# Redesigning a minibinder against a CheW-like domain

Our target is a CheW-like domain-containing protein from Ketobacter sp., possibly just one domain of it. The site we'll look at is a patch of strands and loops, and the binder is a 93-residue miniprotein that faces it with a beta sheet. Plausible as they seem, all the structures and binding effects here are predictions, not measurements.

The target: MQRDAWYLSLSNRHHLAVARQQVAEYLTRVTAYSVPGCNPHCNQLIQWRGRLVPLWGGEQQKTQQQETQTQHAHVLVVSYADEAPALLALSLQEAPQPVQVRDEDQCLPSPEQEQYWRQAILGCFQHREQPVPVIGFARLGAITAHTTV

The starting binder: NEFELTEKYEGKYTDEDENGEEYKIKMYIKIYEKEDDDFITRITEVSMEIYDEDDDDDEPVEELYAEFNERYDNDDDDDDENFVIEVVSTRRR

A model of the two together, with the target as the first chain:
């Protein structure tokens, strides 16, 4: 069995795949606004279609205090809940690439990927000799906030 | 054990719409915290007001709202890798 997905390279260098149906819009040249005190994985917002959407994967090396706004060359907006639109934006290194996820390519995620994504991993497949986790963002919301500063 | 306002921030920005026209943004952020025996819960409220470039007087053309909810384990903040993304609420005038 095979499924259509998008292969994504986050700005923080993590790679993942998301189901094609979860993608709402691909954006270029997007301004993000910092939200101080929030978890570094998700401490920025973008404005998209009259909504404020949290931005994931845009964390940079430790900055001194706050960057009030940053520019993101590639952003993908995903929807992770059907009945109530729950939206997340992903900061990418490059445009999303289409990929087919096949059962025969199944593999285990790396320990690093398991630590980063935890229960949000729905599966993992080998792509270009690298494990690529398939992420379900509905499960990401069940992860309690990271507390390192 | 009730939420207490712990931080406030305010910012002004300039951005461009899809036609390249400038608009101004005012952003207000309020952070509330509540500490229970097991967890610290943080709510961050974000209000964004959008103004036309030449209408800097007293009424925004759009107001947007968002809310972040985060929960941290009180026992070991360094070892708690949990992350919660809550519903982002938006509002138009």
């Amino acid at each position: 069995m095979q499924r259509d997905a998008w292969y994504l390279s986050l700005s923080n260098r993590h790679h993942l795949a998301v189901a094609r149906q979860q993608v709402a819009e691909y954006l270029t040249r997007v301004t993000a606004y910092s939200v101080p005190g929030c978890n570094p994985h998700c401490n920025q917002l973008i404005q998209w279609r009259g909504r404020l959407v949290p931005l994931w994967g845009g964390e940079q090396q430790k900055t001194q205090q706050q960057e009030t706004q940053t520019q993101h060359a590639h952003v993908l907006v995903v929807s992770y809940a059907d009945e109530a639109p729950a939206l997340l934006a992903l900061s990418l290194q490059e445009a999303p690439q289409p990929v087919q996820v096949r059962d025969e390519d199944q593999c285990l995620p790396s320990p690093e990927q398991e630590q980063y994504w935890r229960q949000a991993i729905l599966g993992c497949f080998q792509h270009r000799e690298q494990p690529v986790p398939v992420i379900g963002f509905a499960r990401l919301g069940a992860i309690t906030a990271h507390t390192t500063v | 054990n009730e939420f207490e306002l712990t931080e406030k921030y305010e910012g002004k920005y300039t951005d461009e719409d899809e036609n390249g026209e400038e608009y101004k943004i005012k952003m207000y952020i309020k952070i509330y915290e509540k500490e229970d025996d097991d967890f610290i819960t943080r709510i961050t409220e974000v209000s964004m007001e959008i103004y036309d470039e030449d209408d800097d007087d007293d009424e925004p053309v759009e107001e947007l709202y968002a809310e972040f909810n985060e929960r941290y384990d009180n026992d070991d903040d360094d070892d708690d890798e949990n992350f919660v993304i809550e519903v982002v609420s938006t509002r138009r005038r």

A script chose the mutations, which were all in the binder. Each design was made from the best so far, which I'll call the baseline, and compared with it.

## D15F

Variant D15F behaved as a severely compromised binder in the predictions. The binder's Asp15, on strand 1, had hydrogen-bonded to the target's Thr31 and Tyr33. With phenylalanine, no reliable complex emerged. That ring cannot replace those bonds, which probably mattered.

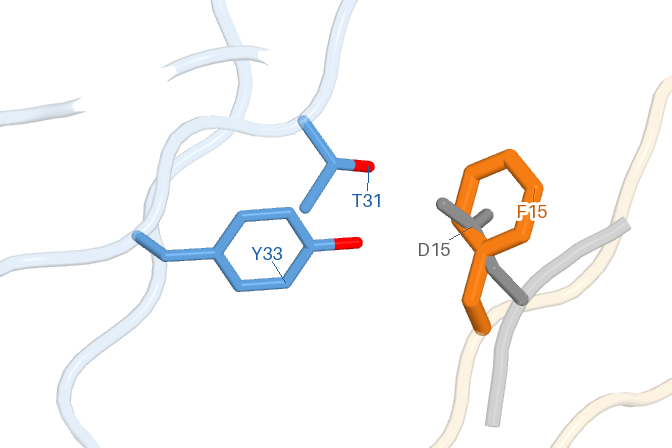
D15F beside the target's Thr31 and Tyr33, with the old side chain gray, the new one orange and target residues blue. The close-ups each come from a single predicted structure, whose polar contacts are dashed; the discussion ignores those that don't recur across predictions.

## I29K

With I29K engineered in, the target was predicted to find a far looser partner. Ile29, on strand 2, had rested against the target's Val35, and the lysine variant could not be placed with confidence. A charge was presumably unwelcome on this nonpolar spot.

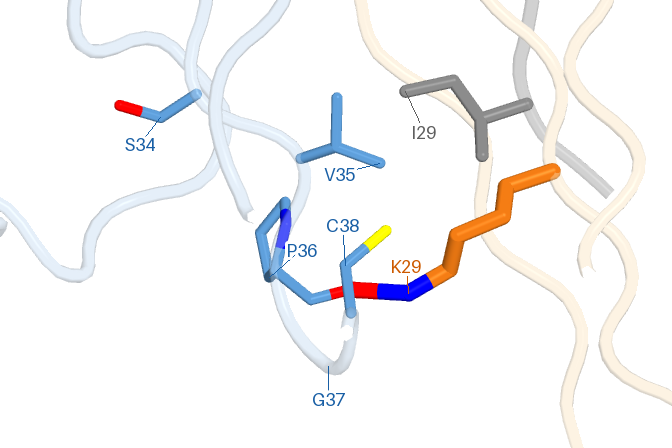
I29K beside the target's Ser34 through Cys38.

## D15F, V46Y and F83V

Relative to the baseline, this triple mutant was expected to bind far worse. Binder Val46, on strand 3, had contacted the target's Val35 and Leu45, while Phe83, on strand 5, lay against its Asn39, Cys42 and Trp56. Again there was no trustworthy pose. Since D15F did that alone, we learned little about the other two.

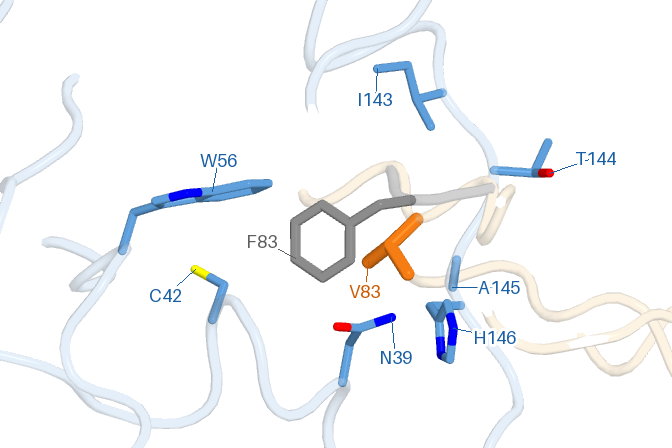
F83V laid onto the earlier pose, near the target's Asn39, Cys42 and Trp56.

## Y72F, E81V and N82H

With these installed, the modelled binder proved inferior. Its Tyr72 had only grazed the target's Asn39, but loop residue Glu81 had formed a salt bridge with the target's Arg118, and Asn82 had touched its Thr144. None of the replacements held a stable contact. Losing the charge pair may have hurt, though it was not tested alone.

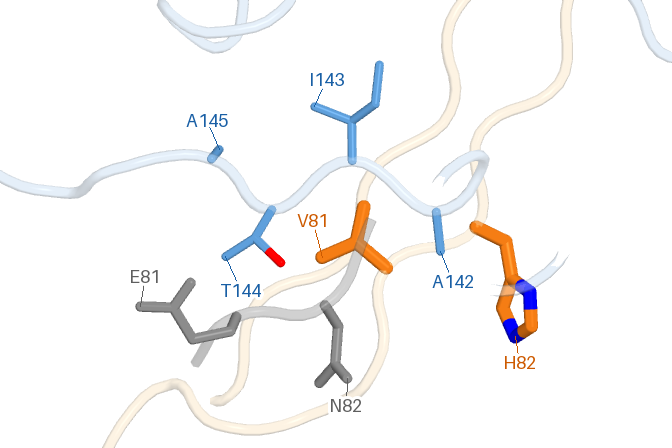
E81V and N82H near the target's Ala142 through Ala145, with the old binder laid onto the new pose.

## A66E

Predicted affinity following A66E turned out essentially unchanged. On strand 4, glutamate kept alanine's contact with the target's Leu52, hydrogen-bonded to that residue's backbone and paired with the target's Arg51. But the binder shifted. Its Tyr13 and Ile85 gained hydrogen bonds, while its Glu70 lost one and Ile85 left the target's Trp56. Gains and losses perhaps cancelled, and we stayed with the starting design.

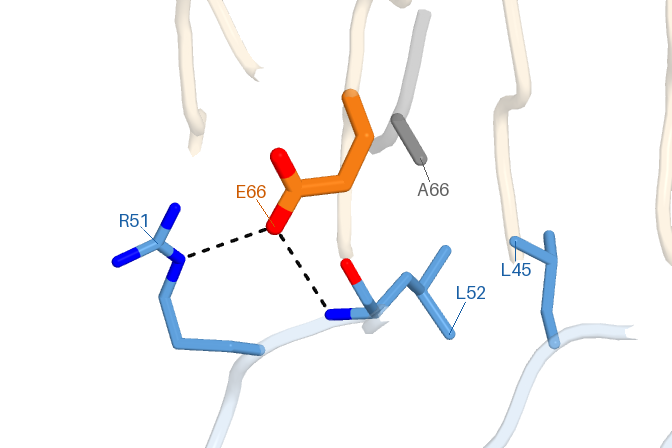
A66E beside the target's Leu45, Arg51 and Leu52.

## E70R

Variant E70R behaved as an improved binder in the calculations. Glu70, on strand 4, had hydrogen-bonded to the backbone of the target's Asn39, whereas arginine lay against both Cys38 and Asn39. Its longer side chain may have fitted that loop better, or the charge reversal may have helped. This became the baseline.

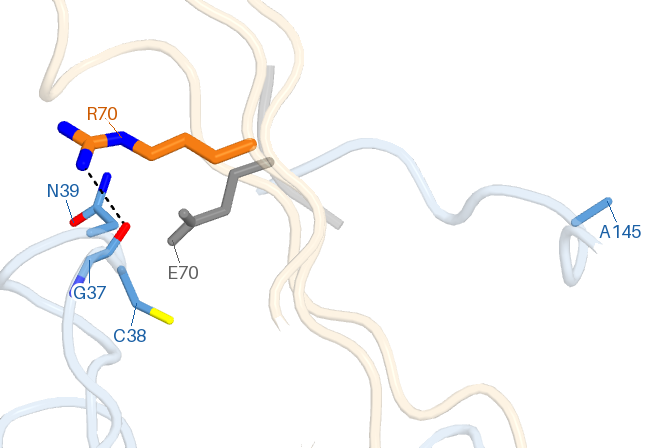
E70R beside the target's Gly37, Cys38, Asn39 and Ala145.

## E62Q, I85V and V87T

Given these mutations, the target was predicted to find a tighter partner. Binder position 62 skimmed the target's Gln47 and Gly50 both before and after. On strand 5, Ile85 had contacted the target's Trp56, Leu88 and Leu140, while the smaller valine met Pro54 and Ile143. In the following loop, Thr87 settled against the target's Leu52 and Pro54, where valine had made no lasting contact. Repacking could explain the gain, but no single mutation can claim it. All three were carried forward.

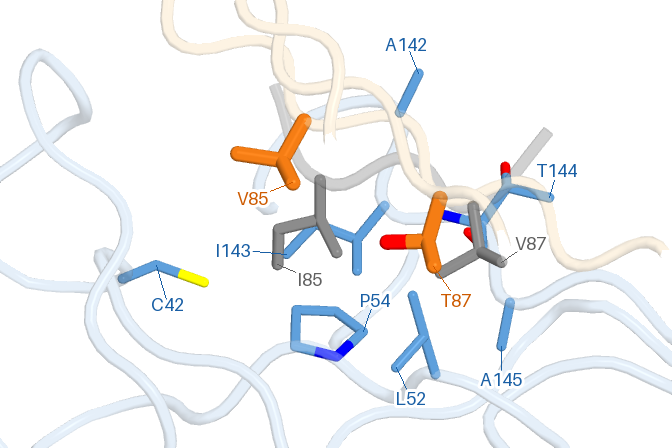
I85V and V87T near the target's Leu52, Pro54 and Ile143.

## R70H, E81Q and F83K

Relative to the baseline, this design was predicted to bind worse. The binder's Arg70, by now only brushing the target's Gly37 through Asn39, gave way to a histidine against Cys38. Position 81 made no persistent contact either way, and Lys83 lost phenylalanine's contact with the target's Asn39. The pose moved, and binder Thr44 left Cys38. Trading an aromatic ring for a charge is one possible cause, but the effects cannot be separated.

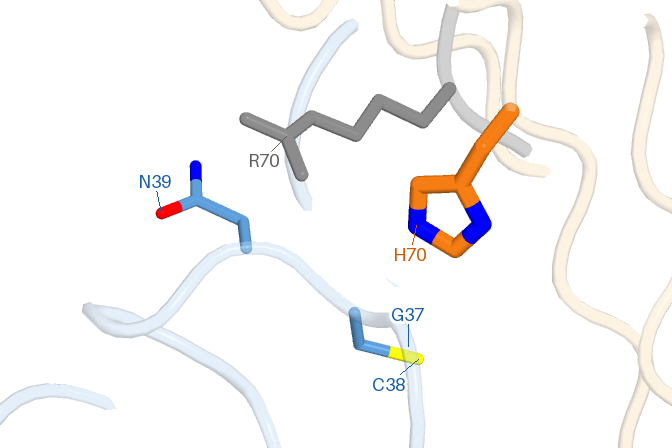
R70H beside the target's Gly37, Cys38 and Asn39.

## T44N, Y65V and E81P

With this trio installed, the binder was modelled as inferior. On strand 3, Asn44 kept threonine's contact with the target's Cys38, reached Val35 and hydrogen-bonded to the backbone of Pro36. The binder's new Val65 and Pro81 made only glancing contacts. Elsewhere, its Asp80 and Glu86 gained contacts, while its Ala66 left the target's Leu45. These contacts do not readily explain the decline.

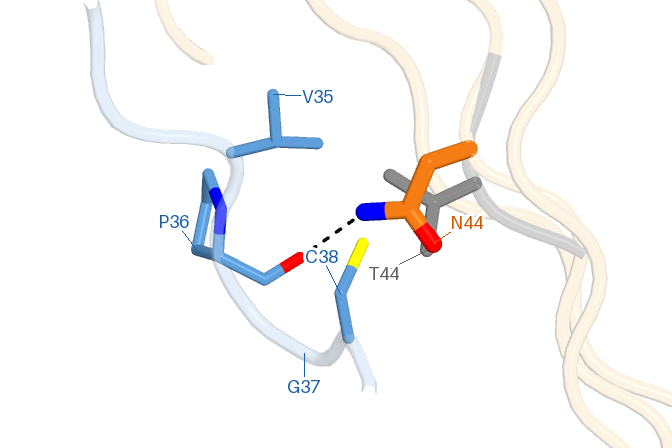
T44N beside the target's Val35 through Cys38.

## G11Y, I29V and D80A

Computed affinity following these mutations turned out higher. On strand 1, Tyr11 reached the target's Thr68, which glycine had not engaged. Val29 preserved the contact that Ile29 by then made with the target's Pro36, and binder loop position 80 had no stable contact before or after. The added ring is an appealing explanation, although it was never tested separately. This became our baseline.

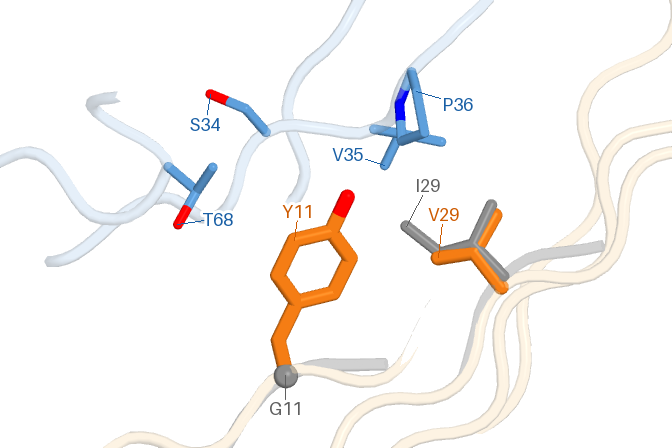
I29V and G11Y near the target's Val35, Pro36 and Thr68.

## T44V

Variant T44V behaved in the model as roughly equivalent to the baseline. Threonine had only skimmed the target's Val35, Pro36 and Cys38. The similarly shaped valine sat against Cys38, and binder Tyr11 also reached Pro36. The hydroxyl seemed dispensable, but the mutation was not kept.

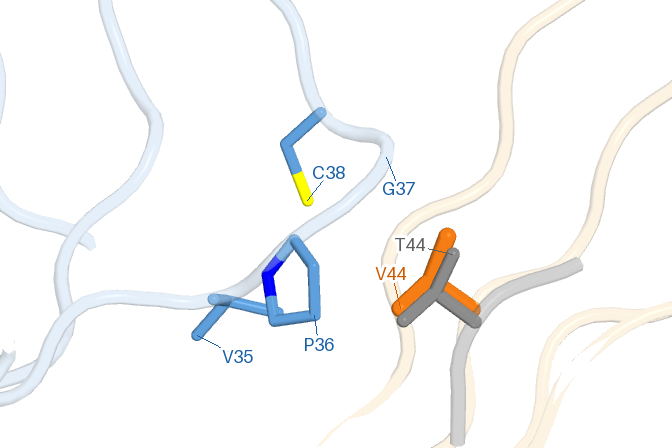
T44V beside the target's Val35 through Cys38.

## Y13S

With Y13S built in, the target was expected to find a looser partner. Tyr13, on strand 1, had lain across the target's Tyr33, Thr68 and Gln69, hydrogen-bonding to Thr68. Serine offered just a hydrogen bond to Gln69. So a hydroxyl apparently could not stand in for the ring's reach and surface.

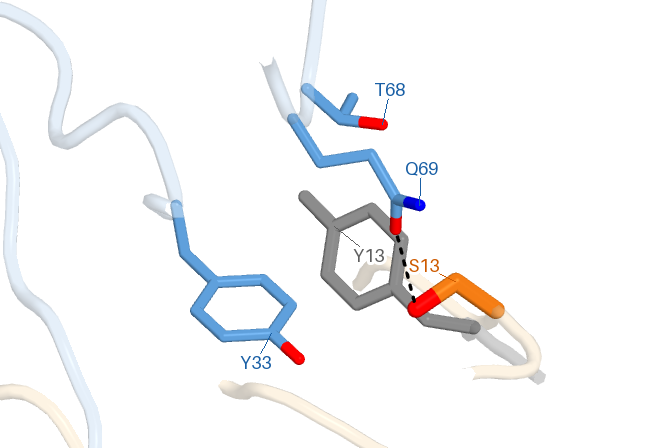
Y13S beside the target's Tyr33, Thr68 and Gln69.

## V84S

Relative to the baseline, V84S was predicted to bind about the same. On strand 5, valine's contact with the target's Ile143 gave way to serine's with Ala142. Binder Val85 gained a backbone-to-backbone hydrogen bond with Ala142, while binder Leu64 left the target's Gly50. It looked like an even trade, and the baseline stood.

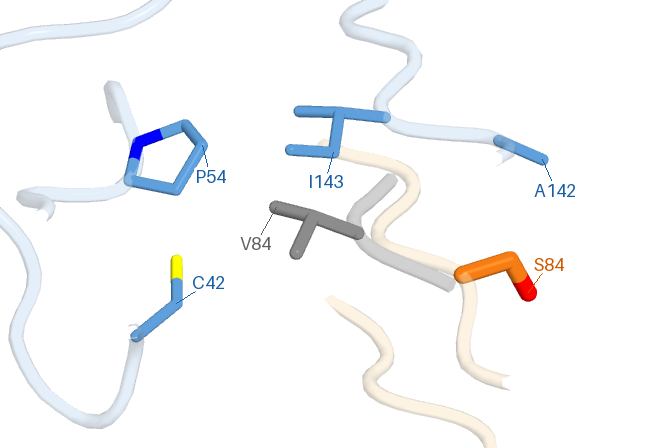
V84S near the target's Pro54, Ala142 and Ile143.

## I40V

With I40V installed, the binder proved about equivalent computationally. Neither side chain at this strand 3 position engaged the target steadily, which probably explains the indifference, even though the pose shifted. We kept isoleucine.

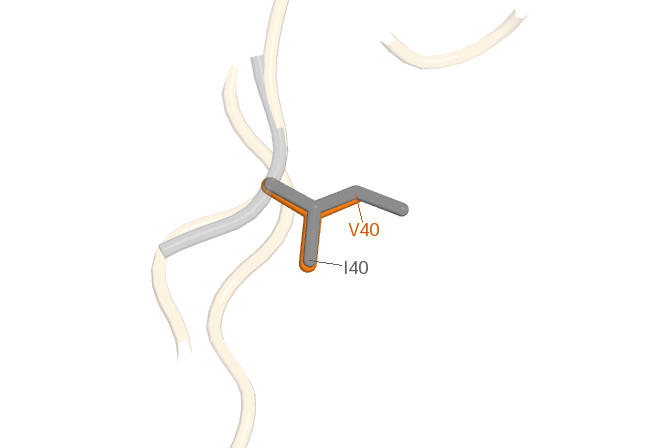
I40V, with no target residue close enough to draw.

## T44V, V84S and T90R

Predicted affinity following this combination turned out little changed. Binder Val44 again met the target's Cys38, while Ser84 gave up Ile143 and only brushed the target's Leu140 through Ala142. Loop residue Arg90 reached the target's Thr148, where threonine had made no regular contact. The binder's Tyr11 and Phe83 also picked up the target's Pro36 and Trp56, respectively. The extra contacts brought no clear benefit, so the baseline remained.

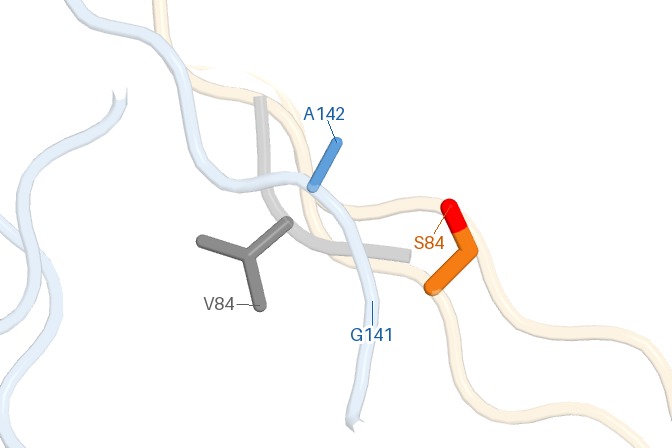
V84S near the target's Gly141 and Ala142, with the old binder laid onto the new pose.

## Y9F, D15I and Q62F

This variant behaved as a compromised binder in the predictions. Binder Phe9 kept tyrosine's contact with the target's Pro36, and Phe62 lost glutamine's faint contacts. Ile15 forfeited aspartate's hydrogen bonds to the target's Thr31 and Tyr33. The pose shifted, with binder Tyr11 reaching Pro36 and Tyr13 losing its bond to the target's Thr68. Given D15F, I suspect position 15, though all three changed together.

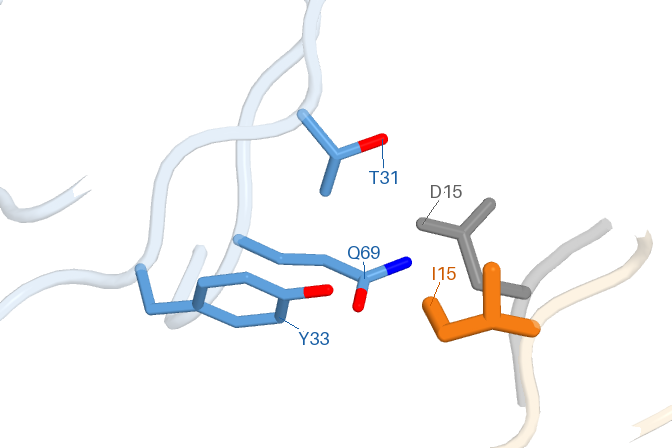
D15I beside the target's Thr31, Tyr33 and Gln69.

## The overall result

The best design carried G11Y, I29V, E62Q, E70R, D80A, I85V and V87T. It was predicted to bind far better than the start, with a confidently modelled interface.

Its sequence: NEFELTEKYEYKYTDEDENGEEYKIKMYVKIYEKEDDDFITRITEVSMEIYDEDDDDDEPVQELYAEFNRRYDNDDDDDAENFVVETVSTRRR

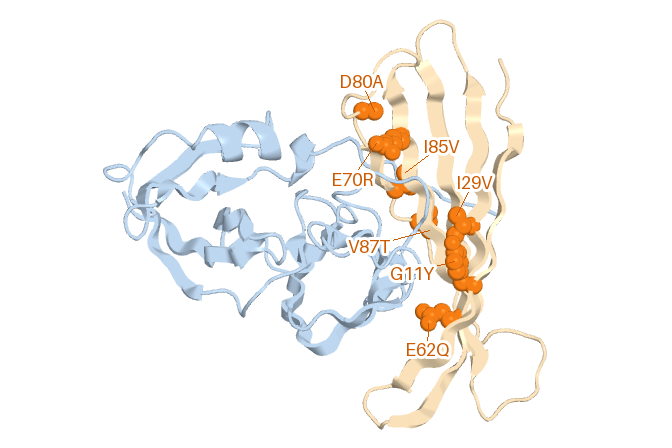
The final complex, with the target pale blue, the binder pale orange and the side chains that differ from the start as orange spheres.

## What the predictions favor

So what does this target want? The predictions favor a largely nonpolar sheet with well-placed polar anchors. In the final model, the binder's Ile25, Met27, Val46, Met48, Leu64, Ala66 and Phe68 covered the patch around the target's Tyr33, Val35, Leu45 and Leu52, while binder Arg42 hydrogen-bonded to the target's Gly37 backbone. Most of these were never varied.

The clearest preferences were on the binder's first two strands: aspartate at 15 to bond with the target's Thr31 and Tyr33, tyrosine at 13 to span its Tyr33, Thr68 and Gln69, and a branched hydrophobic residue at 29 near its Val35 and Pro36. On strand 4, arginine was favored over glutamate at 70. Binder Tyr11, Val85 and Thr87 had support only in combinations, and positions 40, 44, 66 and 84 tolerated the single swaps tried.

The models argue against making binder position 15 hydrophobic, putting lysine at 29 or shrinking 13 to serine. They also caution against trusting a new salt bridge or hydrogen bond before seeing what the rest of the interface gave up.